# Mutating a nanobody against a single-stranded DNA-binding protein

The target is the single-stranded DNA-binding protein of an Acidimicrobiales bacterium: MNVVVLHGTLSSDAVTRALPSGDRLVQLELTIREAGSPTASVPLAWIGAPARATSWLAGTELVVRGRVQRRFFRVSGTTSSRTEVVVEAAVPARQRARASALVRAASVVLADGSETDALEVR

The starting binder is a nanobody: QVQLVESGGGLVQAGGSLRLSCAASGNIYRSYLMGWYRQTPGSQRELVATINNRYGNYAGNTNYVDSVKGRFTISGDNAKNTVYLQMSSLKPEDTAVYYCNLTASDPDSDDEEEYWGQGTQVTVSS

In silico complex, binder last:
Amino acid sequence: MNVVVLHGTLSSDAVTRALPSGDRLVQLELTIREAGSPTASVPLAWIGAPARATSWLAGTELVVRGRVQRRFFRVSGTTSSRTEVVVEAAVPARQRARASALVRAASVVLADGSETDALEVR
Amino acid sequence: QVQLVESGGGLVQAGGSLRLSCAASGNIYRSYLMGWYRQTPGSQRELVATINNRYGNYAGNTNYVDSVKGRFTISGDNAKNTVYLQMSSLKPEDTAVYYCNLTASDPDSDDEEEYWGQGTQVTVSS
Repeated sequence: MNVVVLHGTLSSDAVTRALPSGDRLVQLELTIREAGSPTASVPLAWIGAPARATSWLAGTELVVRGRVQRRFFRVSGTTSSRTEVVVEAAVPARQRARASALVRAASVVLADGSETDALEVR
Repeated sequence: QVQLVESGGGLVQAGGSLRLSCAASGNIYRSYLMGWYRQTPGSQRELVATINNRYGNYAGNTNYVDSVKGRFTISGDNAKNTVYLQMSSLKPEDTAVYYCNLTASDPDSDDEEEYWGQGTQVTVSS
């Protein structure tokens, strides 16, 4: 299982790129601050992002669900890597109902609801 | 409610230059993404270049497909609601109908409005 839920603030404006397939890629830099922890910077990649994501500016507060991936590639014969979160869903944190639904969807992935339903027999 | 009008197409020899224009009219007060697409007969439209025209913040957010990088430049004039595609070092494979696209969005909504121009022919001869 590979599920990440992040809550943070954009440190820069959303960057929109066109992929050769014609898909929209939106790249985001999310800053996460937690009490007692160093500030974390998390690069996000959103393939097939909705148009609303192209309008997000630095300072936008987001709730994000996605997957961690580490990509490997070669540069002049040297192997390098990049760790990023591949976005599955993201919404402004101000949209509380949507943010809650996004977080609940991640929890459902972890839960065994089918086994629970079978044991309780409706 | 938005109309897009392309102009600037035509016939040009290989190595030549053209500048396409896409004038947007109508009520577009929101952030929007504009792009140029091209299509040859029997193929799907392919993306050429995009620019993000955020109200009050539009610098530096452009993108290109690899085949046109270094040869094509997309730019915008928000005061005129017009986007340009400067094409240089044109090749016969750049021959296509070029379409302007505008996608308007609200940062808080999944709803988006998409508009297409009528297309302008670019023909690059050997």

The target site includes a strand carrying Thr16 to Ala18, a helical stretch from Ala51 to Ser55, and several positively charged side chains, among them Arg24, Arg52, Arg94 and Arg98. Numbering runs sequentially along each chain rather than following an antibody scheme, and every mutation is in the binder. All structures and binding effects here are computed, not measured.

## Mutant 1

Leu33Val, Asp106Arg and Pro107Asp together are predicted to improve binding over the starting design, which has no reliable placement on the target. Binder Val33 now rests against target Thr54, and binder Asp107 hydrogen-bonds to target Gln95 and Arg98, while binder Arg106 only grazes target Arg52. Replacing proline frees a backbone NH and may help, though no mutation is isolated. All three are kept.

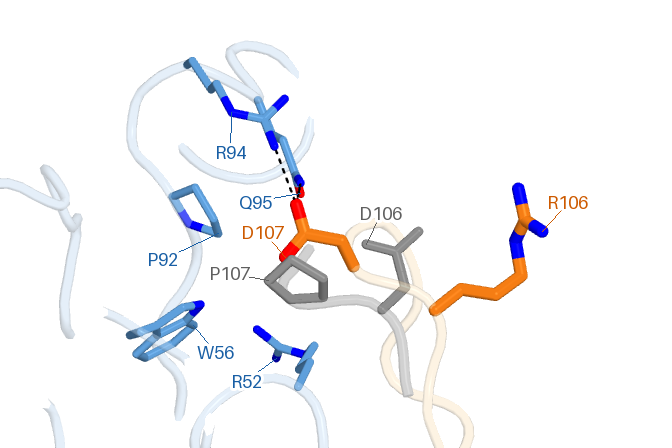
Pro107Asp and Asp106Arg near target Arg52, Arg94 and Gln95, with old side chains gray, new ones orange and target residues blue. The close-ups each come from a single predicted structure, whose polar contacts are dashed; the discussion ignores those that don't recur across predictions.

## Mutant 2

Asn53Thr, Ser105Trp and Glu112Ile are predicted to impair binding severely relative to the best design so far, and are dropped. No dependable pose remains. Previously, binder Ser105 hydrogen-bonds to the backbone of target Arg52, and binder Glu112 forms a salt bridge with target Arg24. Tryptophan may crowd the first contact, and isoleucine cannot make the second.

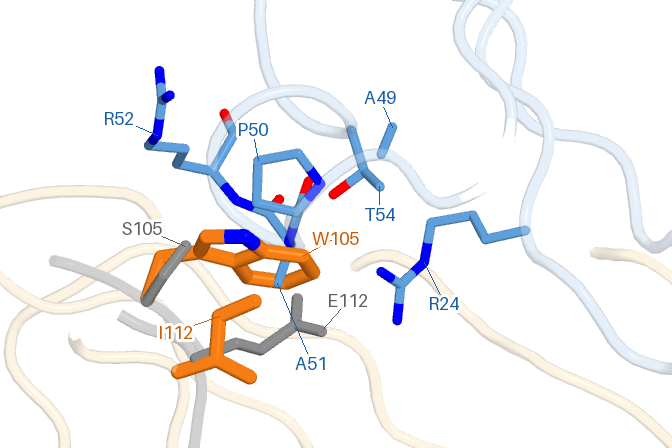
Ser105Trp and Glu112Ile overlaid beside target Arg24, Pro50 and Arg52.

## Mutant 3

Combining Tyr32Trp, Ser105Thr and Ser109Tyr is predicted to impair binding greatly, leaving the binder's placement uncertain. Both replaced serines hydrogen-bond to target Arg52, binder Ser109 through its own backbone. Larger side chains might distort this part of CDR3, the third binding loop. The set is discarded.

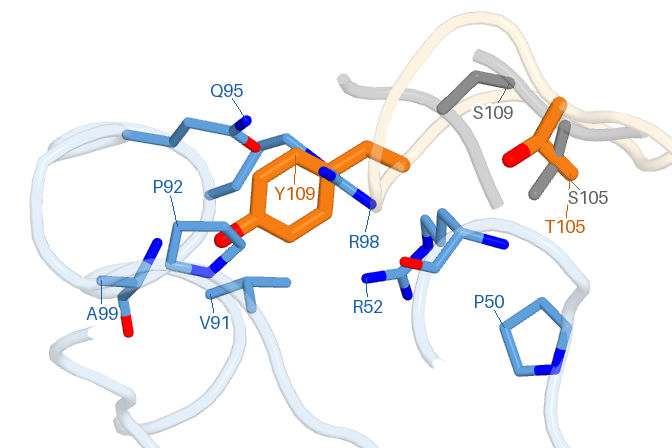
Ser109Tyr and Ser105Thr overlaid near target Arg52, Gln95 and Arg98.

## Mutant 4

Asn52Leu with Arg54Leu is predicted to impair binding sharply, and neither is retained. Beforehand, binder Asn52 hydrogen-bonds to the backbone of target Thr54, and binder Arg54 lies against target Ser55. The mutant has no trustworthy pose to show which leucine is responsible.

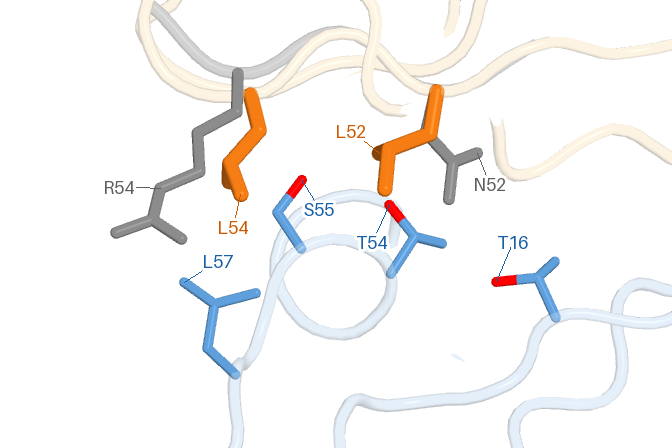
Arg54Leu and Asn52Leu overlaid beside target Thr16, Thr54 and Ser55.

## Mutant 5

Asn52Val alone is predicted to improve binding and joins the best design so far. It trades the hydrogen bond to target Thr54 for packing against target Thr16 and Thr54. Threonines carry methyl groups, so a compact nonpolar neighbor plausibly suits them.

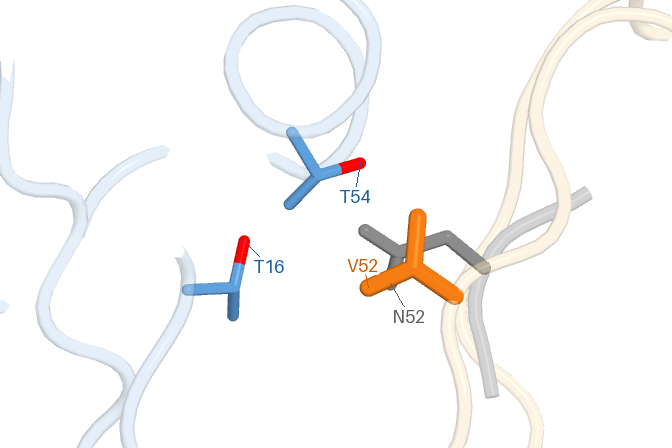
Asn52Val with target Thr16 and Thr54.

## Mutant 6

Ser105Glu, Asp108Tyr and Asp110Ile are predicted to impair binding heavily and are set aside. The binder adopts a different pose, with its Glu105 reaching target Ser21 and its Tyr108 meeting target Gln27 and Arg71. These contacts apparently cannot offset losses that include binder Asp110's salt bridges to target Arg52 and Arg98.

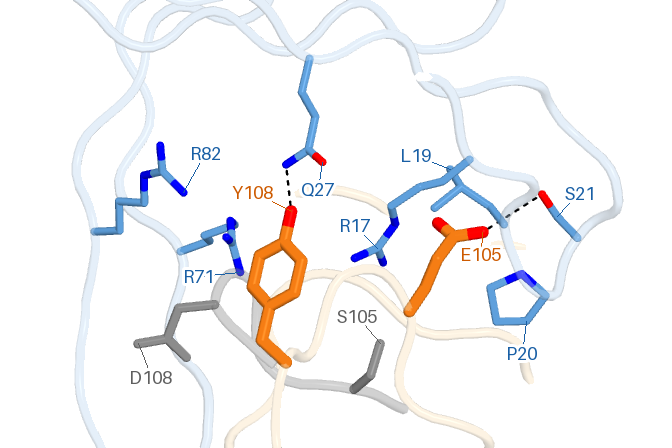
Ser105Glu and Asp108Tyr with target Ser21, Gln27 and Arg71.

## Mutant 7

Together, Tyr55Asn, Thr103Ile and Asp110Tyr are predicted to impair binding severely, with no credible pose. The mutations remove a ring that sits against target Ser55 and Leu57, and the charge that pairs with target Arg52 and Arg98. Either loss, or added bulk at binder positions 103 and 110, could matter. None is kept.

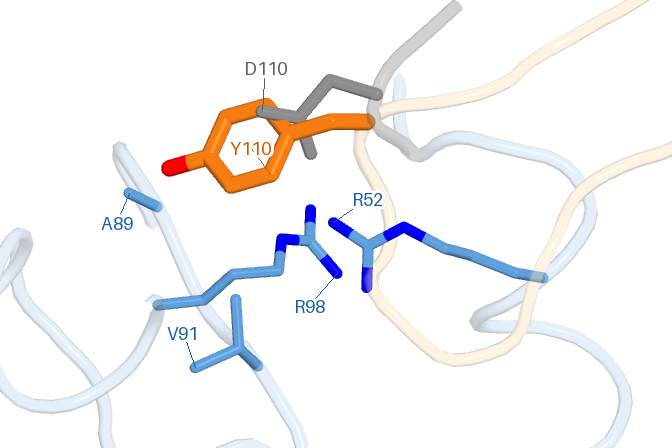
Asp110Tyr overlaid near target Arg52 and Arg98.

## Mutant 8

Arg54His, Arg106Leu and Glu112Ser are predicted to impair binding greatly and are rejected. In the best design so far, binder Arg54 forms a salt bridge with target Asp13 and hydrogen-bonds to the backbones of target Ala14 and Thr54. Histidine probably lacks that reach, and serine cannot replace binder Glu112's charge at target Arg24. The resulting pose is unresolved.

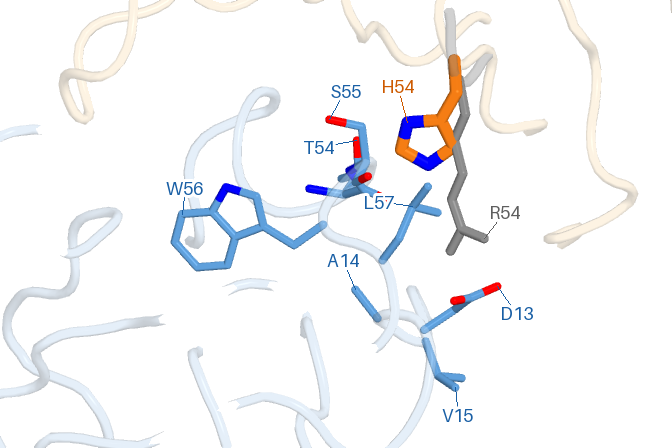
Arg54His overlaid beside target Asp13, Ala14 and Thr54.

## Mutant 9

Introducing Tyr55Thr, Thr103Phe and Ser105Asp is predicted to impair binding sharply, and no reliable complex emerges. Phenylalanine may be too large where binder Thr103 skims target Arg24 and Ala51. Aspartate also lacks the hydroxyl with which binder Ser105 can bond to the target backbone. All three are dropped.

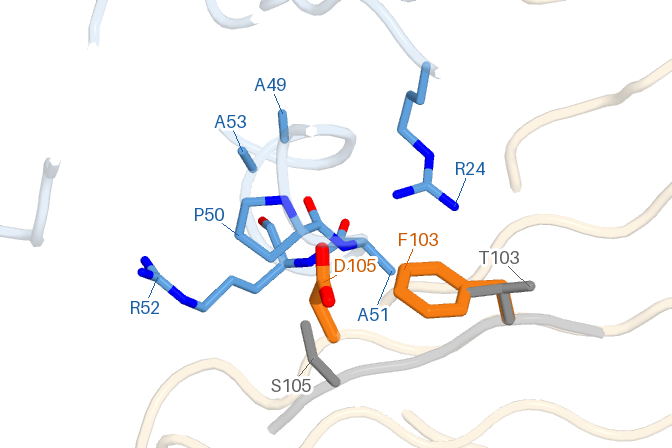
Ser105Asp and Thr103Phe overlaid near target Arg24, Ala51 and Arg52.

## Mutant 10

Ala104Gln and Glu114Asp are predicted to improve binding, and both are carried forward. Binder position 104 only brushes target Ala51 before and after, while position 114 makes no lasting contact. The contacts do not explain this gain.

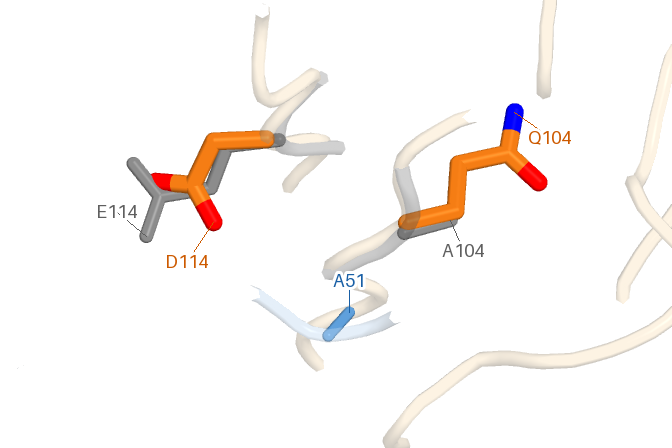
Ala104Gln and Glu114Asp with target Ala51.

## Mutant 11

With Arg30Lys and Asp110Asn, predicted binding is essentially unchanged, so neither is adopted. Binder position 30 stays out of steady contact. Binder Asn110 replaces the salt bridges to target Arg52 and Arg98 with hydrogen bonds, suggesting that a small polar group can serve without a charge. Binder Asp107 loses a hydrogen bond to target Gln95.

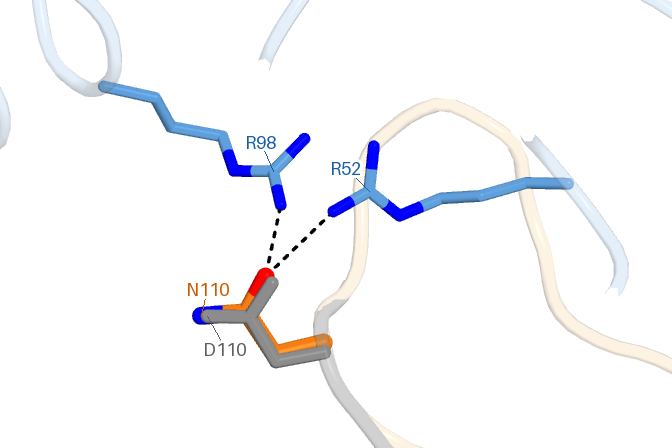
Asp110Asn with target Arg52 and Arg98.

## Mutant 12

Ser31Thr, Arg106Tyr and Ser109Gln are predicted to impair binding heavily and are discarded. Beforehand, binder Ser31 hydrogen-bonds to target Ser55, and the backbone of binder Ser109 to target Arg52. Enlarging these serines may disrupt the fit, but the mutant's placement is too uncertain to tell.

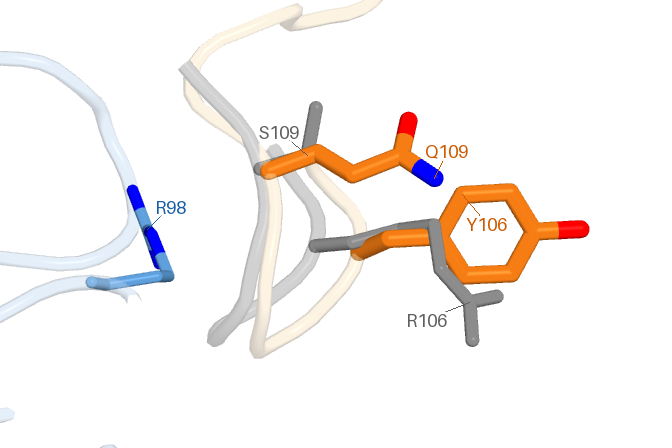
Ser109Gln and Arg106Tyr with target Arg98.

## Mutant 13

Pairing Ser105Tyr with Ser109Gln is predicted to impair binding severely. Both positions lose their hydrogen bonds to target Arg52, although binder Tyr105 leans on that residue and bonds to target Ser55. The pose shifts, adding some contacts but breaking those of binder Ser31, Val33 and Val52 with target Ser55, Thr54 and Thr16, respectively. Bulk in one loop seems to unsettle the others, and the serines stay.

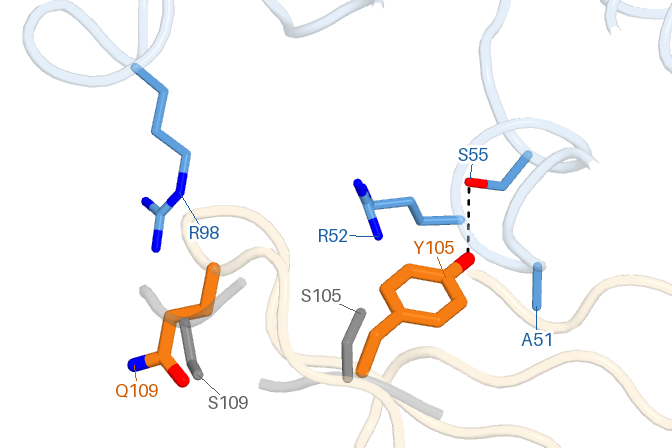
Ser105Tyr and Ser109Gln with target Arg52, Ser55 and Arg98.

## Mutant 14

Tyr55Gly, Thr103Ala and Asp110Asn leave predicted binding about level and are not taken up. Binder position 55 stops touching target Ser55, suggesting its ring is dispensable. Binder Asn110 gives up the salt bridges for hydrogen bonds to target Arg98 and the backbone of target Arg122, while binder Asp107 loses a bond to target Gln95.

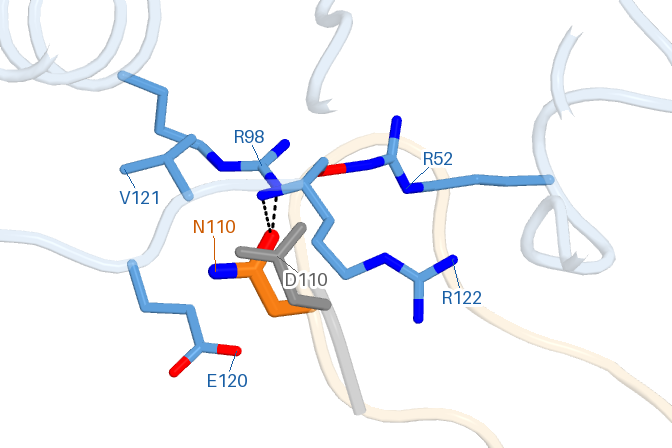
Asp110Asn with target Arg52, Arg98 and Arg122.

## Mutant 15

Thr103Glu, Arg106Lys and Asp108Asn make little difference to predicted binding, so the best design so far stands. Binder Glu103 gains a salt bridge to target Arg24, while the other two positions remain marginal. A lost hydrogen bond between binder Asp107 and target Gln95 may offset the gain.

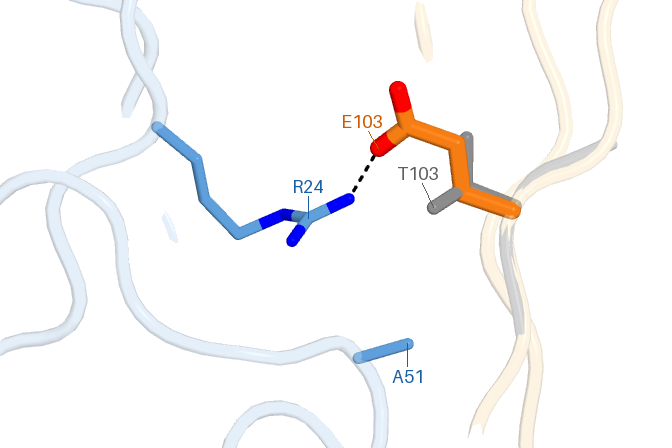
Thr103Glu with target Arg24 and Ala51.

## Mutant 16

Arg30Lys, Tyr32Asn and Thr103Ala are predicted to improve binding and are kept. Binder positions 30 and 32 have no persistent contact before or after, position 103 still skims target Arg24 and Ala51, and binder Asp107 loses a hydrogen bond to target Gln95. Nothing in these contacts accounts for the improvement.

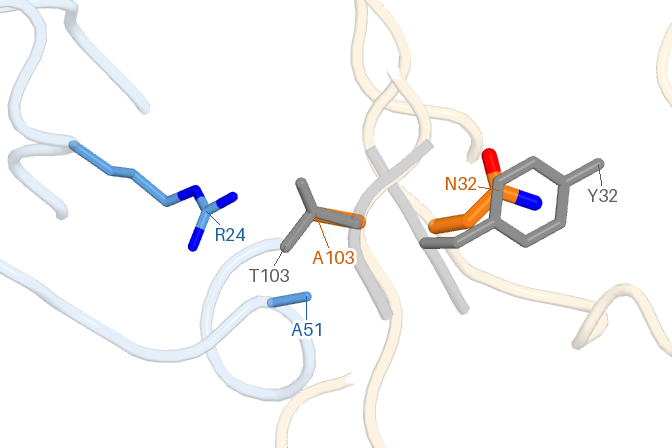
Thr103Ala and Tyr32Asn with target Arg24 and Ala51.

## What this target wants

Mutant 16 is the best design overall, predicted to bind far better than the start: QVQLVESGGGLVQAGGSLRLSCAASGNIYKSNVMGWYRQTPGSQRELVATIVNRYGNYAGNTNYVDSVKGRFTISGDNAKNTVYLQMSSLKPEDTAVYYCNLAQSRDDSDDEEDYWGQGTQVTVSS

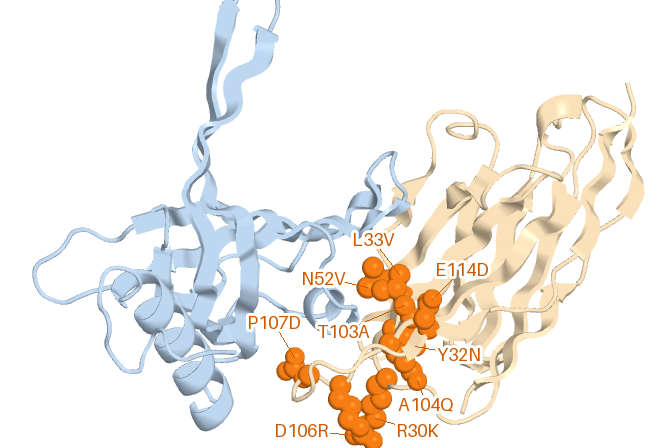
The final complex, with the target pale blue, the binder pale orange and side chains that differ from the start as orange spheres.

The predictions favor an acidic CDR3 facing the target's arginines: binder Asp107 pairs with target Arg94, binder Asp110 with target Arg52 and Arg98, and binder Glu112 with target Arg24. Asparagine appears tolerable at position 110. They also favor small serines at binder positions 105 and 109, beside target Arg52.

Elsewhere, the favored binder has compact valines at 33 and 52 against target Thr54, with Val52 the only gain isolated to one mutation. Its long Arg54 reaches target Asp13, its Ser31 bonds to target Ser55, and its framework Asn61 and Asn63, never varied, bond to the target backbone around Thr16.

The predictions disfavor enlarging binder Ser105 or Ser109, putting bulky hydrophobic residues at 103 or 110, and replacing binder Arg54 or Glu112, although each of these warnings rests on mutations made in combination.